Biochemist: The target is cystatin-C from Paralichthys olivaceus: NLVGAPRDINISEAQDALDFAVAKHNSGTNDMFLRQVAEVVRVQRQVVSGNKYIITVKMAKTPCRKDRVVNEVCEIHKDPALAQPYECTFSVWSRPWIPDLQLVGEKC

The starting binder is this nanobody, numbered sequentially along its chain: EVQLVESGGGLVQPGRSLTLSCAASGFTFSTGAMGWYRQAPGKQRELVAAIEGGSTYYADSVKGRFTISRDNAKNSIYLQMNSLRPEDTALYYCARAMFSDYDVRLVWGQGTQVTVSS

Folding the sequences together gives this model.
């Protein structure tokens, strides 16, 4: 299989990959509150042995606790001092013939 | 045009075996990932087995009972299904990964029915 250069794509083509990466990010932090995507900065796809999605977003804090999110829309804080945004780049590998996604890079 | 044609399905009793075949045409076969998927009524299509180069992958529900193989000279993959169970009843599809400059996607065959019933 050939390795292509990363190419910019629309987030709609990588939404599943982003959702997966965000979930992994939240489960891996010690923060008591969930973060959500505040801004999509860049989305790329690279053909490797499958598709590698390279997604750069700004993640910001919500008032929702990781242990209590129940039936409620969870919005990012509007006050930047509470939102405390930071930028992350996620690399997610998707091989269409295998049902699993794999987080292969995370830089925040 | 790439075409995938499955064959070998049928009605069999529990505990028996079947071999499915998938013949590929219209291209050089030898290096792309290929696999077998199945879809039971009312359920989502699921991976059964895949082969890429020398590596194989199997769903947990079929490990030890099913074997995927490839014959490059015949442009074909096979699924040997042993110790069949009623829950293996499904429409079985062959699929091939297709690479372009922009993405990797699956191309599907039309399917062959396997029914395991007494």
């Amino acid at each position: 299989n050939l390795v292509g250069a990363p190419r910019d794509i629309n987030i709609s083509e990588a939404q599943d990959a982003l959702d997966f990466a965000v979930a992994k990010h939240n489960s891996g932090t010690n923060d008591m509150f969930l973060r959500q995507v505040a801004e999509v900065v860049r989305v790329q796809r690279q053909v490797v042995s499958g598709n590698k999605y390279i997604i750069t977003v700004k993640m910001a804090k919500t008032p929702c606790r990781k242990d209590r999110v129940v039936n409620e829309v969870c919005e990012i804080h509007k006050d930047p001092a509470l939102a405390q945004p930071y930028e992350c780049t996620f690399s997610v590998w998707s091989r269409p013939w295998i049902p699993d996604l794999q987080l292969v890079g995370e830089k925040c | 045009e790439v075409q995938l044609v499955e064959s070998g399905g049928g009605l069999v009793q529990p505990g028996r075996s079947l071999t499915l075949s998938c013949a590929a045409s219209g291209f050089t076969f030898s290096t792309g990932a290929m696999g077998w998927y199945r879809q039971a009524p009312g359920k989502q299509r699921e991976l059964v087995a895949a082969i890429e180069g020398g590596s194989t992958y199997y769903a947990d529900s079929v490990k030890g009972r099913f074997t995927i193989s490839r014959d490059n000279a015949k442009n074909s993959i096979y699924l040997q299904m042993n110790s069949l169970r009623p829950e293996d009843t499904a429409l079985y599809y062959c699929a091939r990964a297709m690479f372009s400059d922009y993405d990797v996607r699956l191309v599907w065959g039309q399917g062959t029915q396997v029914t395991v019933s007494s």

Structural biologist: The structures and binding effects we discuss all come from computation, with nothing measured.

Biochemist: Does the double mutant V104L, L106W, in the binder's CDR3 loop, enhance binding?

Structural biologist: No, it is predicted to reduce binding, so the starting binder remains the parent sequence. Both mutations enlarge hydrophobic side chains. Neither version can be placed reliably on the target, so contacts can't explain the drop, and I can't separate the two mutations' effects.

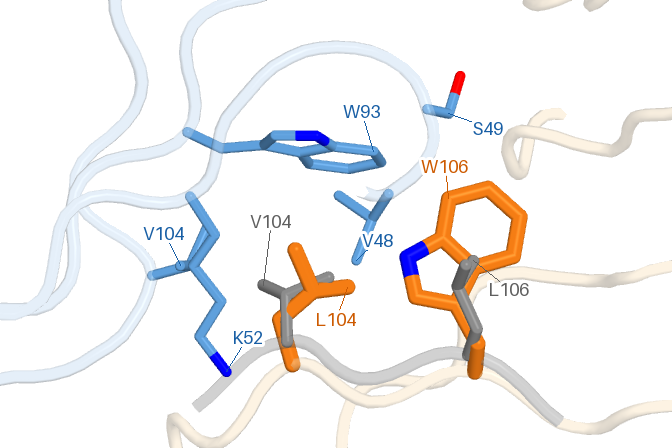
V104L and L106W near target Val48, Ser49, Lys52 and Trp93, with the old binder overlaid on the new pose, old side chains gray, new ones orange and target residues blue. Throughout, dashed lines are the polar contacts of just the one model drawn; the description keeps to bonds found in a majority of the models.

Biochemist: Does the D103E mutant, also in CDR3, lose affinity for the target?

Structural biologist: No, it gains predicted affinity and becomes the parent sequence. With Asp103 there is no convincing complex; now there is one, with binder Glu103 resting against target Arg45. The extra methylene may help it reach along that arginine. It also lies near target Glu13, a pairing of like charges that is apparently tolerated.

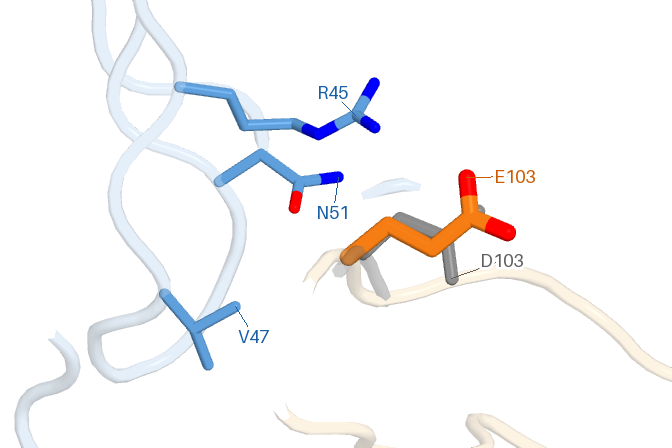
D103E beside target Arg45, Val47 and Asn51.

Biochemist: Would E103F hurt how this binder sticks to the target?

Structural biologist: Yes, it's predicted to hurt. Glutamate lies against target Arg45, whereas phenylalanine leaves the binder's placement uncertain. Perhaps a rigid, uncharged ring is a poor substitute for a flexible acid beside that arginine. Glu103 stays.

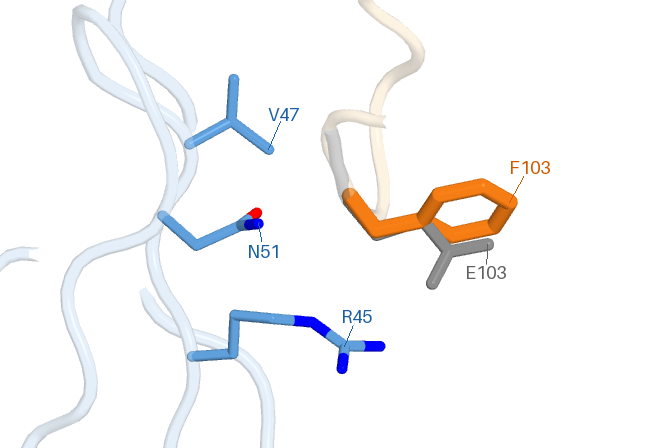
E103F beside target Arg45, Val47 and Asn51.

Biochemist: With V104E, is binding tightened or loosened?

Structural biologist: Greatly loosened, by the look of the prediction. In the parent sequence, binder Val104 nestles against target Gly50, Asn51 and Pro96, with a backbone hydrogen bond to Asn51. The mutant has no dependable binding mode. My inference is that this snug spot strips water from a charged group without compensating for it, so valine is kept.

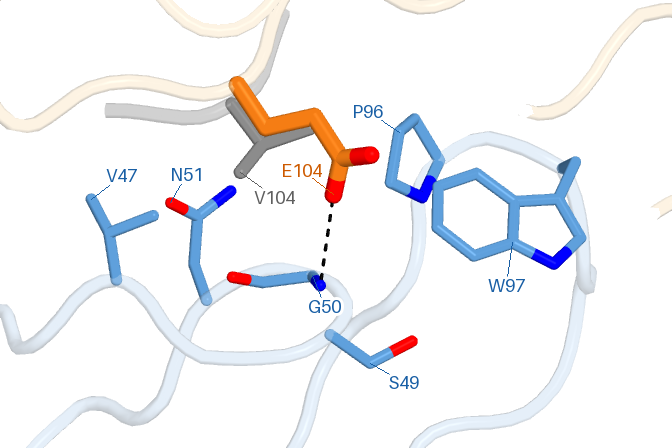
V104E among target Val47, Gly50, Asn51, Pro96 and Trp97.

Biochemist: Can I order F99D with Y102G, both in CDR3, without worrying about losing binding?

Structural biologist: Yes, binding is expected to improve, and both mutations join the parent sequence. Binder Phe99 touches target Val47, Ser49 and Trp97, while Asp99 keeps only Val47. Binder Gly102 gives up the tyrosine's contact with target Arg7 but retains the backbone hydrogen bond to Arg45.

In exchange, binder Glu52 gains a hydrogen bond to target Ser49, binder Asp101 forms a salt bridge with target Arg7, and binder Val104 reaches target Val47. Removing two rings may let the loop settle better, though this pair alone can't tell us which mutation matters.

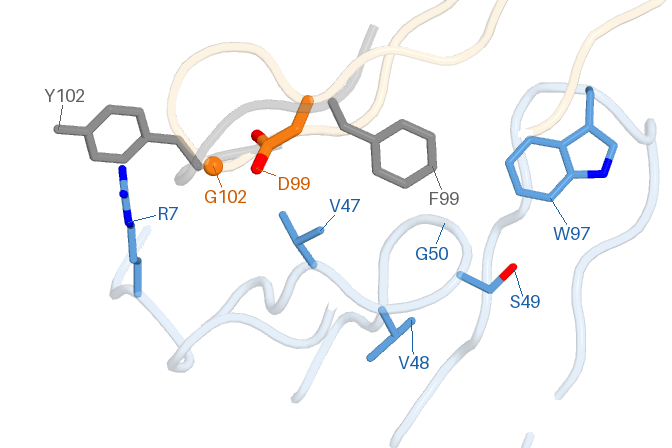
F99D and Y102G with target Arg7, Val47, Ser49 and Trp97.

Biochemist: Does G102Y, restoring just the tyrosine, enhance binding?

Structural biologist: No, it sharply reduces predicted binding. The ring again leans on target Arg7, and the backbone bond to Arg45 persists. But binder Asp101 loses its salt bridge, and binder Asp99 and Val104 both leave target Val47. New contacts, from binder Glu52 to target Asn1 and binder Asp99 to target Leu2, don't appear to compensate. So Gly102 matters in this background and stays, probably because it leaves room for its neighbors or lets the backbone turn more freely.

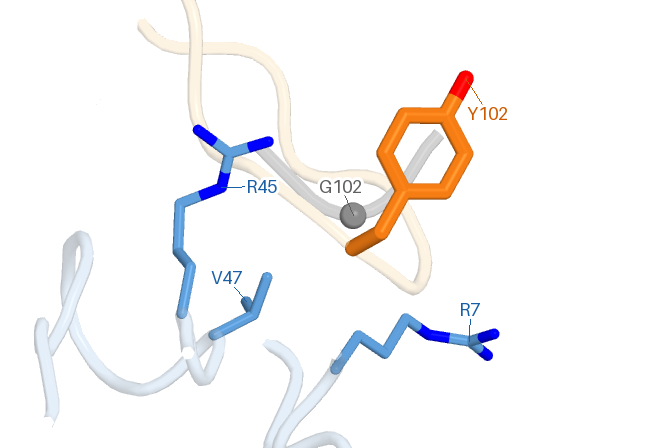
G102Y with target Arg7, Arg45 and Val47.

Biochemist: Does the double mutant E103D, V104I lose affinity?

Structural biologist: Yes, a great deal of predicted affinity is lost, and the parent sequence stands. Binder Glu103 ordinarily meets target Arg45, and binder Val104 meets target Val47, Gly50, Asn51 and Pro96, but this mutant yields no trustworthy complex. I suspect the shorter acid, given the starting binder's behavior, although two things change at once here.

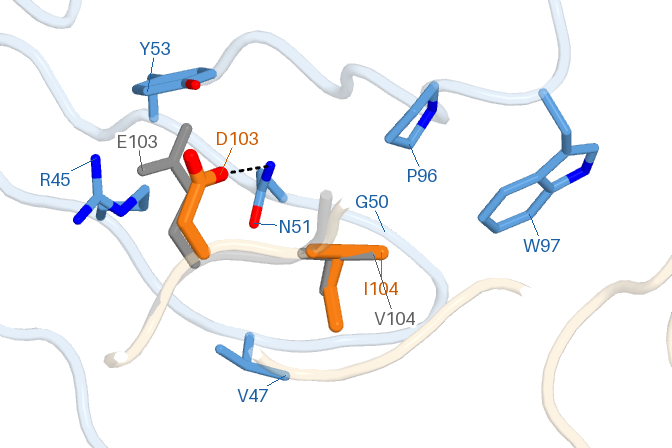
E103D and V104I with target Arg45, Val47, Gly50, Asn51 and Pro96.

Biochemist: Would E103A hurt the binder's hold on the target?

Structural biologist: Yes, it's expected to hurt, so we keep glutamate. Alanine still touches target Arg45 and removes the like charge near target Glu13, which now forms a salt bridge with binder Arg105. Binder framework residues Tyr37 and Leu47 also gain contacts with target Trp97 and Pro99, respectively. However, binder Asp101 loses both its backbone hydrogen bond and its salt bridge to target Arg7, and binder Val104 loses target Val47. That suggests Glu103 helps position the surrounding loop.

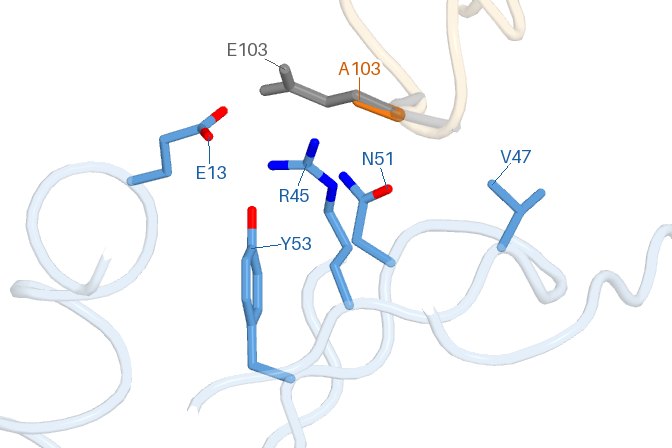
E103A with target Glu13, Arg45, Val47 and Asn51.

Biochemist: With Y57F, in CDR2, is binding tightened or loosened?

Structural biologist: Seemingly neither, as modelled. Either ring lies against target Ile98, so the hydroxyl probably contributes little. The parent sequence retains Tyr57.

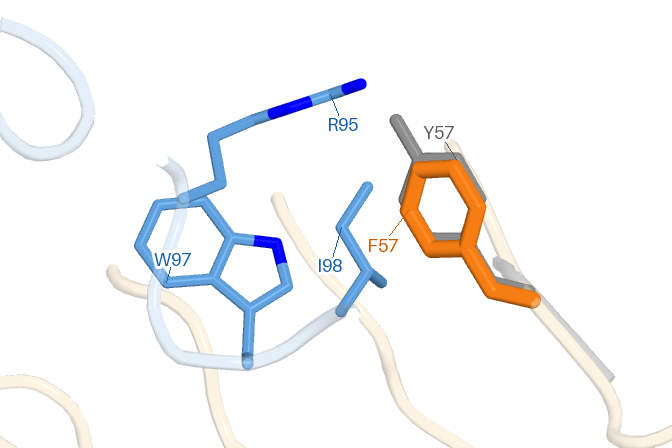
Y57F near target Arg95, Trp97 and Ile98.

Biochemist: Can I order V104I by itself without worrying about losing binding?

Structural biologist: Yes, predicted binding holds about steady. Like valine, isoleucine contacts target Val47, Gly50, Asn51 and Pro96 and makes the backbone bond to Asn51, although binder Asp99 slips off target Val47. This points to E103D as the main liability in the earlier pair. With no clear gain, Val104 stays.

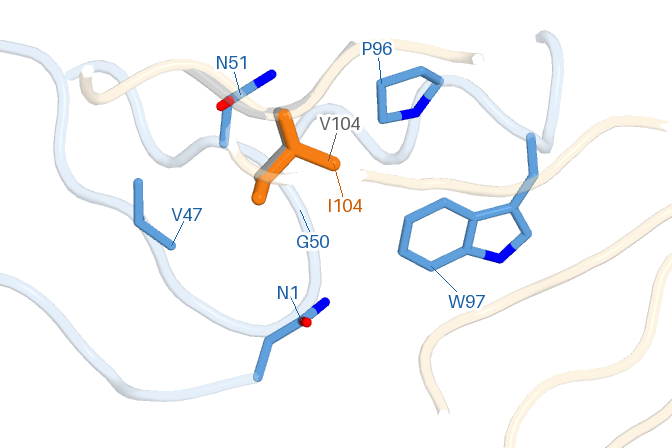
V104I among target Val47, Gly50, Asn51, Pro96 and Trp97.

Biochemist: Does the G102R mutant enhance binding?

Structural biologist: No, it reduces computed binding, and glycine is retained. The backbone bond to target Arg45 survives, but the new arginine presses against target Arg7, bringing two positive charges together. Binder Leu47 and Asp99 pick up target Pro99 and Leu2, respectively, while binder Glu52 loses its hydrogen bond to target Ser49. As with tyrosine here, binder Asp99 and Val104 come away from target Val47, so bulk is the likely shared problem.

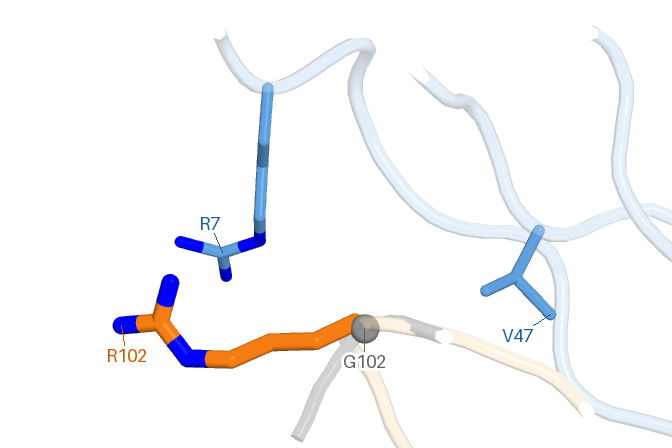
G102R with target Arg7 and Val47.

Biochemist: Does the V104K mutant lose affinity?

Structural biologist: Yes, affinity is predicted to fall, so valine remains. Lysine keeps the contacts with target Gly50 and Pro96 and the backbone bond to Asn51, but trades packing against Val47 and Asn51 for Trp97. Binder Glu52 gains a hydrogen bond to that tryptophan, while binder Asp99 loses target Val47 and binder Asp101 loses its backbone bond to target Arg7. A compact, nonpolar side chain seems to suit this site better than a longer one of either charge.

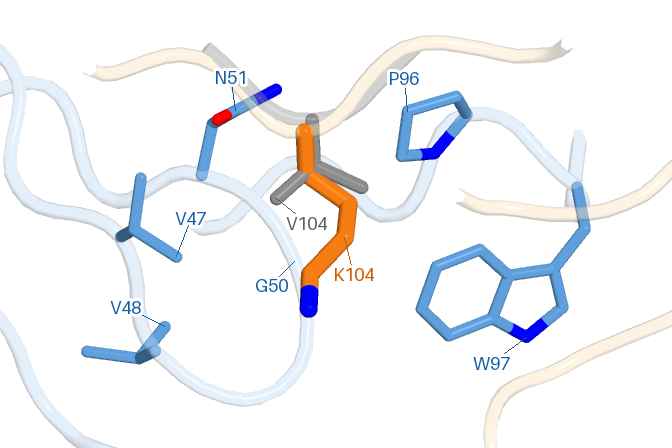
V104K among target Val47, Gly50, Asn51, Pro96 and Trp97.

Biochemist: Would E103W hurt how the binder sticks?

Structural biologist: Yes, it's predicted to hurt badly, and Glu103 stays. Where glutamate rests on target Arg45, tryptophan leaves no credible arrangement to inspect. Together with phenylalanine, it suggests that large rings fit poorly in the charged surroundings of target Arg45 and Glu13.

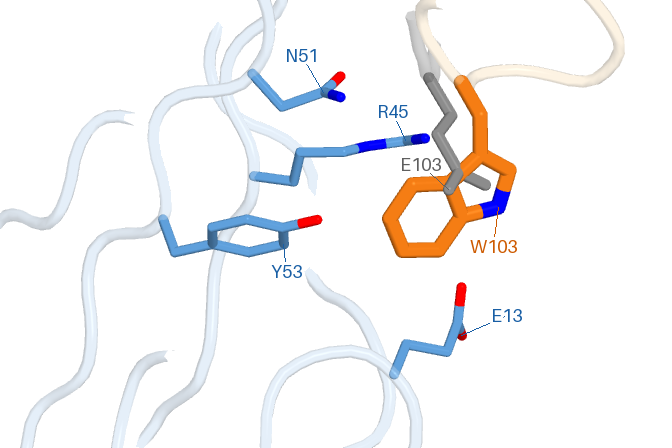
E103W with target Glu13, Arg45, Asn51 and Tyr53.

Biochemist: With S100R, in CDR3, is binding tightened or loosened?

Structural biologist: Slightly tightened, going by the prediction, so it enters the parent sequence. Neither serine nor arginine touches the target consistently, so their contacts don't explain the small gain.

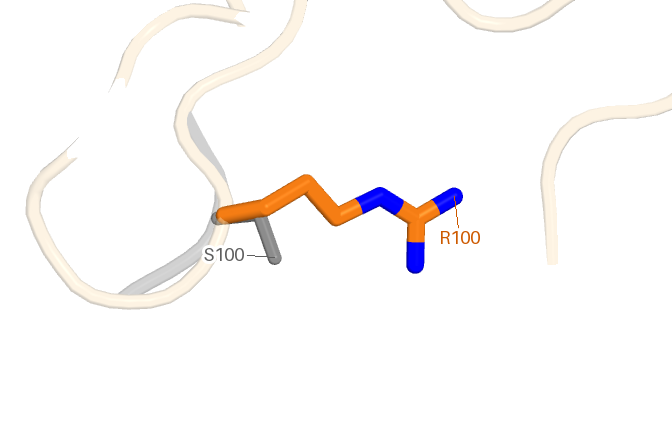
S100R on the binder, with no target residue near enough to draw.

Biochemist: Which sequence comes out best overall?

Structural biologist: The one carrying F99D, S100R, Y102G and D103E: EVQLVESGGGLVQPGRSLTLSCAASGFTFSTGAMGWYRQAPGKQRELVAAIEGGSTYYADSVKGRFTISRDNAKNSIYLQMNSLRPEDTALYYCARAMDRDGEVRLVWGQGTQVTVSS

It is predicted to bind far better than the starting nanobody, with moderate confidence in the modelled interface.

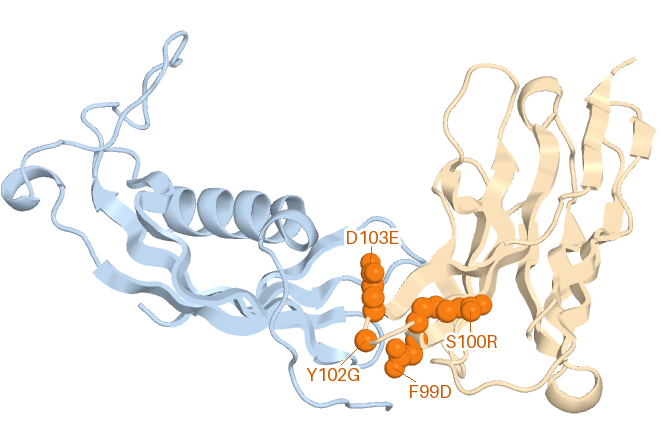
The whole final complex, with the target pale blue, the binder pale orange and the side chains that differ from the start as orange spheres.

Biochemist: So what does this target want from a binder?

Structural biologist: The predictions favor a CDR3 that lies along the target's strand residues Arg45, Val47 and Asn51, with backbone hydrogen bonds from binder Asp101, Gly102 and Val104 to target Arg7, Arg45 and Asn51, respectively. They prefer glycine at binder position 102, glutamate at 103, and valine or isoleucine at 104. Aspartate at 99 is accommodated without a separately established benefit, and arginine at 100 adds a little.

The target loop from Pro96 to Pro99 supplies the other main surface. Its Trp97 is surrounded by binder Ala33, Ala50, Glu52, Ala97 and Leu106, with binder Tyr37 hydrogen-bonding to its backbone, while target Ile98 meets binder Leu47 and Tyr57. Tyrosine and phenylalanine serve about equally at 57, but most of this patch is unexplored by mutation.

The predictions argue against bulky residues at binder position 102, aromatic or shortened side chains at 103, and either charge at 104. They also favor judging the loop as a whole, since a side chain that gains a contact of its own can cost its neighbors theirs.